Engineer: The target is a Clostridium flavodoxin, a small electron carrier. What is the site like?

Analyst: It is a largely hydrophobic helical patch, bordered by loops and charged side chains.

Engineer: The target sequence is: MKTVIIYSTKHEFTKDCSIKLSQKLNGDVELFNLKENNDVKLDQYDNVIIGSPIYMGQILKEIQKFCMENLDKLKDKNIGLFLCGMSEEKKMQEFFNAFPEALLNKSIVKECFGGAFIFKKMNFFEKFIVKRITKSSDDMMKNEEENIDKFAQKFNLIEK

The starting 85-residue minibinder is: SLEIYRELEEAIIEALKNLFPDGEPIGENNAESVVNVIMRVLHEFGLDDPDKLSDEEREAIAEVIDRALTEAEKYGEEVRKKLAQ

Co-folded model of the target and the binder:
Amino acid sequence: MKTVIIYSTKHEFTKDCSIKLSQKLNGDVELFNLKENNDVKLDQYDNVIIGSPIYMGQILKEIQKFCMENLDKLKDKNIGLFLCGMSEEKKMQEFFNAFPEALLNKSIVKECFGGAFIFKKMNFFEKFIVKRITKSSDDMMKNEEENIDKFAQKFNLIEK
Amino acid sequence: SLEIYRELEEAIIEALKNLFPDGEPIGENNAESVVNVIMRVLHEFGLDDPDKLSDEEREAIAEVIDRALTEAEKYGEEVRKKLAQ
Repeated sequence: MKTVIIYSTKHEFTKDCSIKLSQKLNGDVELFNLKENNDVKLDQYDNVIIGSPIYMGQILKEIQKFCMENLDKLKDKNIGLFLCGMSEEKKMQEFFNAFPEALLNKSIVKECFGGAFIFKKMNFFEKFIVKRITKSSDDMMKNEEENIDKFAQKFNLIEK
Repeated sequence: SLEIYRELEEAIIEALKNLFPDGEPIGENNAESVVNVIMRVLHEFGLDDPDKLSDEEREAIAEVIDRALTEAEKYGEEVRKKLAQ
């Protein structure tokens, strides 16, 4: 059984979550970053997990495009969905606003993994803004590893 | 020119007001959204790449961002007071 985690990220948190999730899933798991390559061959995978950060109620454009262009193929797969965001998002509303209804209905697991800034990967303006609004130079890290474990447990038990 | 910085400031203020229509306090829990909105406005003005700007331009833009955040925070407090009535 073969699984792909398809993700995109702006500040590496979603990538880190994708890697952690891949280490907890059964079987052959591959990671695919849509920022680096958009040529995903879905036919070879039984399971497709799609992850994105969420900004103002929307997932990244490349993830939106991937979901819409591949709906027909995705409906034949075991689907997992995850979102990365700062901890006060309305979880189910965020999923309903972010993903096509057909994909939501097909998904067997939906979880939020939290969000974080990794300060040293920001440009001058981004760092200035974060320092200004948090009054801190430390990386802000909110990680919901418990939810990553929950996703993996549910997906490993319910797959197929 | 001074005019472009005024226009930038007003655009950032409006974008922040639209981001938080109920006046949510700006802080850690929404920092990523605030960064995204401000950087999107900077991109619309062609000012989003600090490596292409002089030190003076970067500082001028940082001051614009600071003023816009101050005004948005003040506005958000006023909105919260109205909603509490």

Analyst: Every structure and outcome here is a prediction, with no measured affinity behind it.

Engineer: The first round is L69W. This leucine in the binder's third helix touches target R132 and I133.

Analyst: That is predicted to be harmful. Tryptophan also reaches target I129, but binder E28, I65 and D66 lose contacts, suggesting that the ring displaces its neighbours.

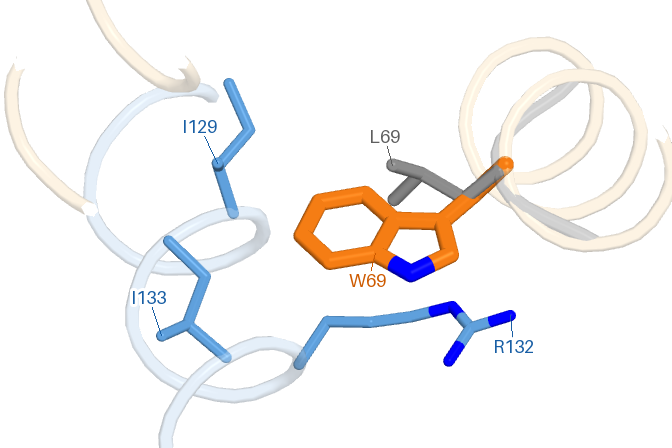
L69W beside target I129, R132 and I133, with the old side chain gray, the new orange and target residues blue, as in all close-ups. Dashes in these pictures mark polar contacts in a single prediction; the discussion ignores those that don't recur across predictions.

Engineer: Back on the starting design, what about E32P, I65V and L69P? The originals touch target F117, F128/I129 and R132/I133, respectively.

Analyst: Predicted affinity falls sharply, and no reliable pose emerges. Prolines probably disrupt the second and third helices, though no substitution is isolated.

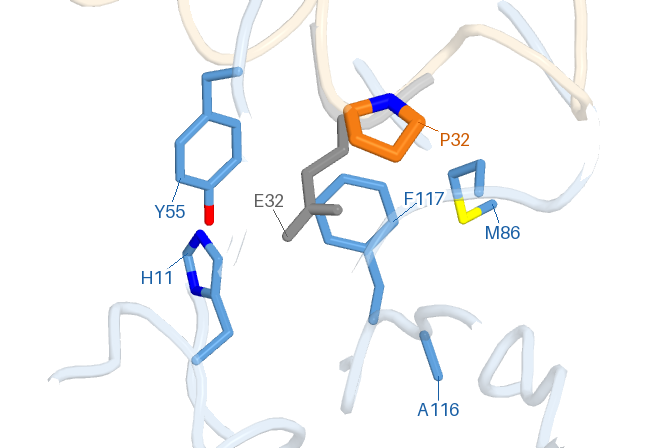
E32P overlaid on the earlier pose, near target Y55, M86 and F117.

Engineer: Next come E24K, E28S and D66N. E24 has no stable contact, E28 touches target M140, and D66 meets target F128 and salt-bridges R132.

Analyst: They are predicted to be harmless, without a gain, so the starting design stays. N66 keeps F128 and hydrogen-bonds to R132, so a neutral polar group may suffice. S28 only grazes the target.

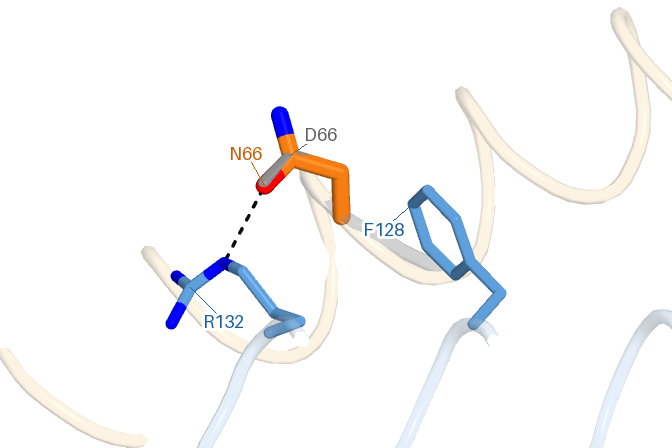
D66N beside target F128 and R132.

Engineer: And G27N, S33A and V35M? G27 brushes target I133, S33 has no steady partner, and V35, in the second helix, contacts target F117, E126 and I129.

Analyst: Predicted affinity rises greatly, making this the best design so far. M35 touches target E126, I129 and V130, while binder E32 gains hydrogen bonds to the backbone of target M86 and S87. Flexible methionine may fit this hydrophobic surface better, and alanine favors helices, but the credit is shared.

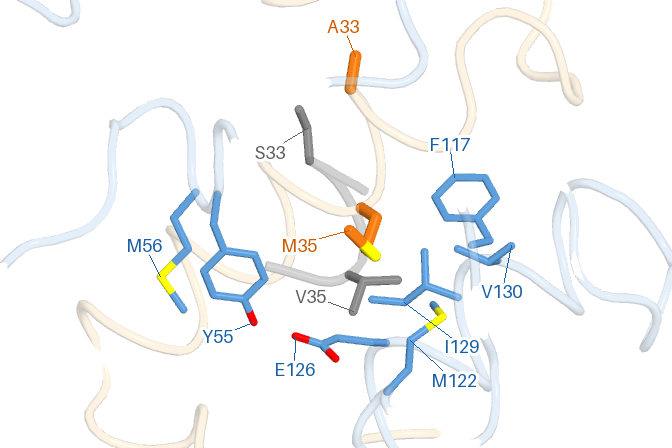
V35M and S33A, with target F117, E126, I129 and V130.

Engineer: On that background, take E28D, A31V and L53I. E28 now touches target T134, A31 meets F117 and I133, and L53 meets F125.

Analyst: This scores below the best design so far. V31 adds target V130 and T134, but binder N36 and D48 lose contacts with the target's Y55/M56 loop. Extra bulk at 31 may shift the helix.

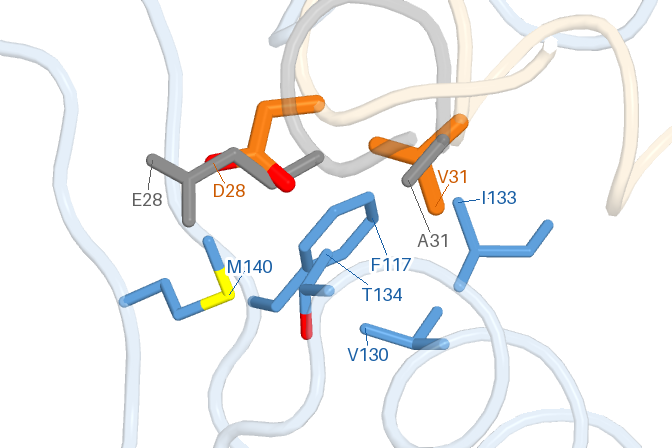
A31V and E28D, with target F117, V130, I133 and T134.

Engineer: What of E28T, N29G and I61S? Loop residue E28 touches target T134, N29 currently lacks a stable partner, and I61 rests on target F125.

Analyst: The trio is predicted to be helpful and is carried forward. T28 and S61 keep those partners, and G29 forms a backbone-to-backbone hydrogen bond with target E88. Glycine's flexibility may allow that approach, though it is not tested alone.

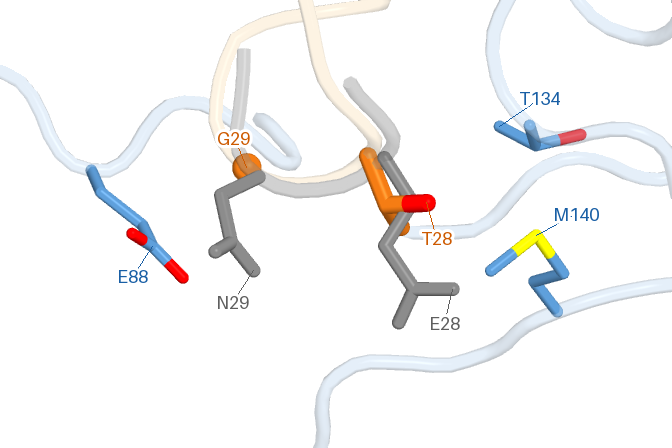
E28T and N29G, with target E88, T134 and M140.

Engineer: Then E32N, A33H and L53Y. E32 touches target G85, M86 and F117 and bonds to the M86/S87 backbone. A33 has no steady contact, and L53 touches target F125.

Analyst: This scores far below the best design so far. N32 loses the hydrogen bonds, H33 only skims target K90, and Y53 leaves F125. Any of these could contribute.

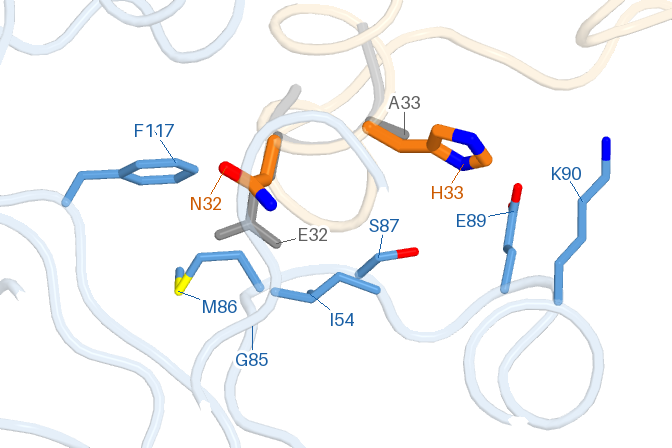
E32N and A33H, with target M86, S87, K90 and F117.

Engineer: Suppose that same glutamate, with its bonds to the target loop, changes alone: E32G.

Analyst: Predicted affinity rises, giving a new best design so far. G32 bonds to target M86 backbone to backbone, binder L19 and F20 engage target K91, and A33 reaches target F95. Removing the side chain probably lets the binder settle closer.

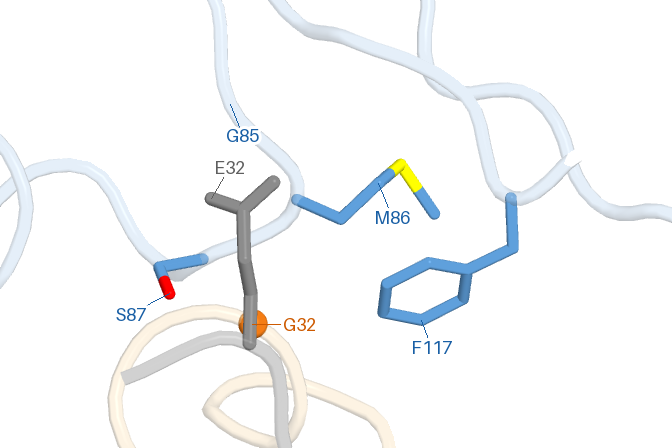
E32G, with target G85, M86, S87 and F117.

Engineer: How about R58E, where the third-helix arginine leans on target F124?

Analyst: It is predicted to be harmless but no improvement, so arginine stays. Glutamate touches target F124 and F125, suggesting that charge matters little here.

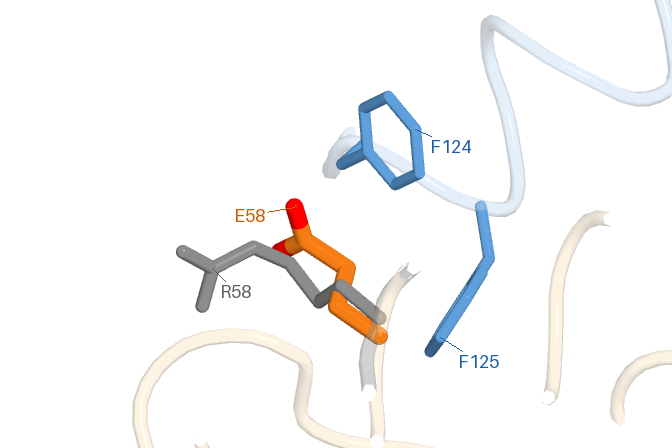
R58E beside target F124 and F125.

Engineer: Now I26V, T28M and L69K, replacing residues that touch target I133, T134 and R132, respectively.

Analyst: They are predicted to be very harmful, leaving no trustworthy pose to explain why. Lysine beside R132 could be repelled, but that is an inference.

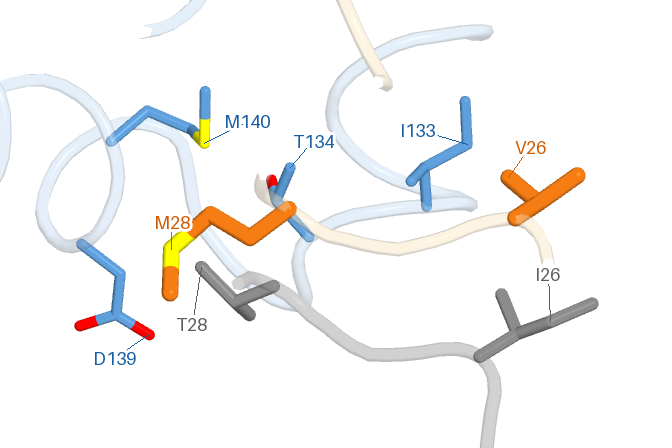
T28M and I26V, with target I133, T134 and M140.

Engineer: Consider L42F, R58K and E73R. L42 touches target F125, R58 touches F124, and E73 salt-bridges R132.

Analyst: Predicted affinity drops steeply. F42 and K58 keep their aromatic partners, but R73 loses the salt bridge, and the contacts with target K91 disappear. Arginine facing arginine is a plausible cause, though not isolated.

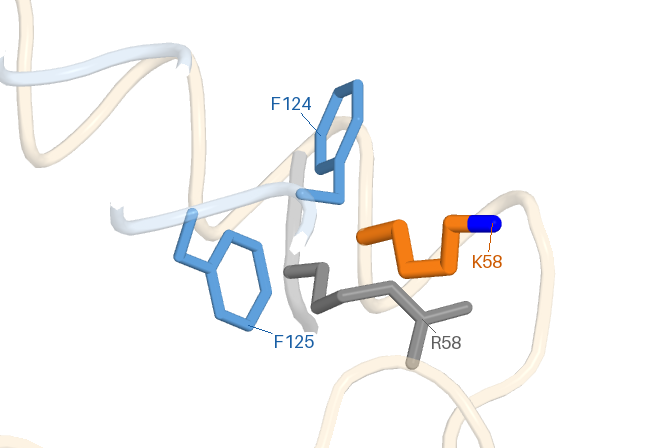
R58K beside target F124 and F125.

Engineer: What happens with E24Y, G32L and I38V? E24 grazes target K91, G32 bonds to the M86 backbone, and I38 touches I129.

Analyst: The variant scores far below the best design so far. V38 keeps I129 and Y24 has no stable partner. L32 touches target M86 and I118, but the backbone bonds to target M86, E88 and K91 vanish. Leucine may obstruct the close approach glycine allows.

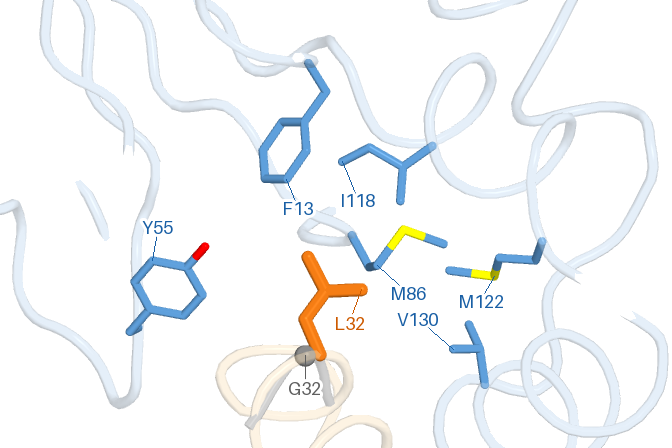
G32L, with target Y55, M86 and I118.

Engineer: And T28N, A31L and P50T? T28 touches target T134, A31 meets F117 and I133, and loop residue P50 meets N123, F124 and F125.

Analyst: A large fall in predicted affinity follows. N28 and T50 keep their partners and L31 adds target V130 and M140, yet contacts with target K91 and F95 are lost. As with valine, bulk at 31 may shift the binder, though both come with other substitutions.

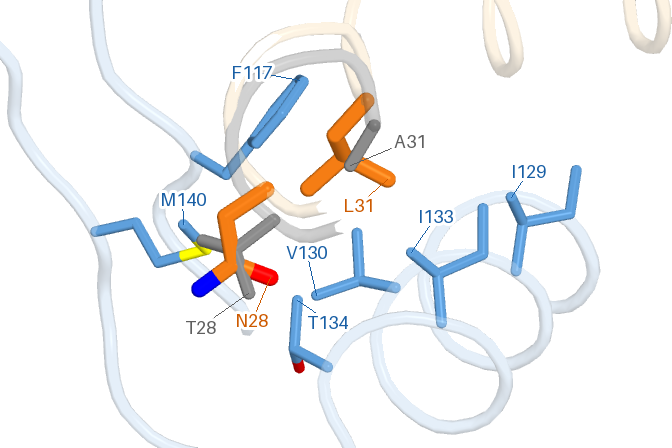
A31L and T28N, with target F117, V130, I133 and M140.

Engineer: Take R40E alone. This second-helix arginine lies against target M56.

Analyst: It is predicted to be strongly harmful. E40 makes no steady contact, and the links to target E88 and K91 go too. Arginine's long chain may steady the pose against methionine, although the local contacts don't explain those other losses.

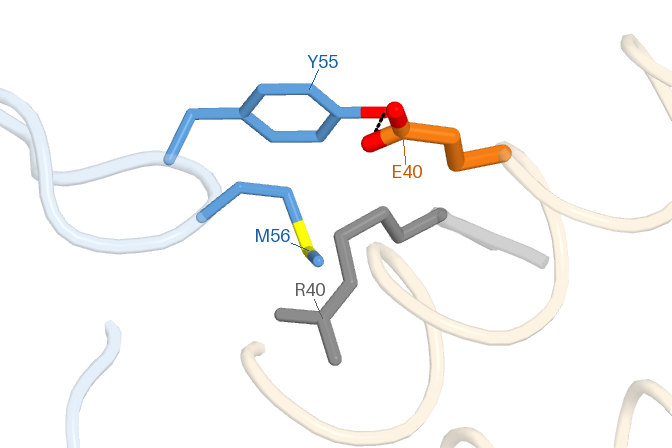
R40E, with target Y55 and M56.

Engineer: What about N36K, R40Q and R58Q? N36 touches target I54, Y55 and M56 and bonds to the M56/G57 backbone. R40 touches M56, and R58 touches F124.

Analyst: Predicted affinity falls a long way. K36 keeps only Y55, Q40 loses M56, and Q58 makes only glancing contact. Since neutral glutamine also misses M56, arginine's reach may matter beyond its charge, and losing asparagine's hydrogen bonds probably hurts too.

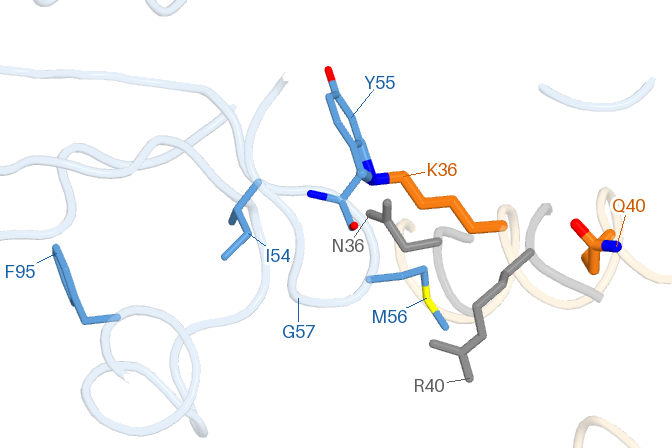
N36K and R40Q, with target I54, Y55, M56 and G57.

Engineer: Which design is best overall?

Analyst: The one carrying G27N, E28T, N29G, E32G, S33A, V35M and I61S. It scores far above the start, with a confidently modelled interface.

Its sequence is: SLEIYRELEEAIIEALKNLFPDGEPINTGNAGAVMNVIMRVLHEFGLDDPDKLSDEEREASAEVIDRALTEAEKYGEEVRKKLAQ

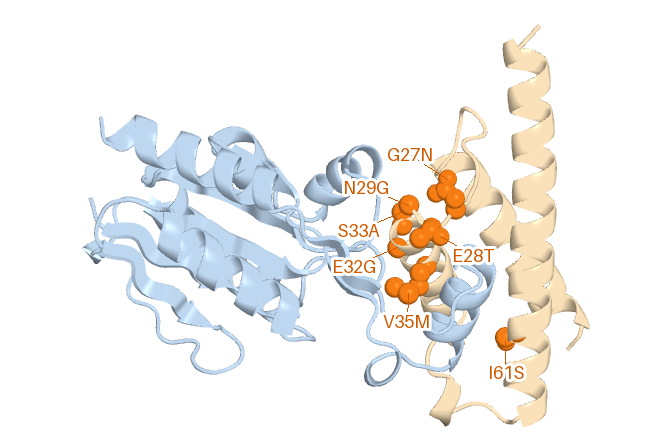
The final complex, with the target pale blue, the binder pale orange and substituted side chains as orange spheres.

Engineer: So what does this target want from a binder?

Analyst: The predictions favor hydrophobic side chains at binder 35, 38, 39, 42, 53 and 65, covering target F125, F128, I129 and V130. They favor small residues at 29 and 31 to 33, especially glycine at 32, allowing backbone bonds to the target's M86 to E88 loop. Binder N36 and R40 hold the loop around target M56, while D66, T70 and E73 supply acidic or polar partners for target R132. Position 58 tolerates either charge.

The predictions argue against R40E and tryptophan at 69. Less certainly, since these come in combinations, they disfavor prolines in the interface helices, bulky hydrophobes at 31 or 32, and positive charge facing target R132.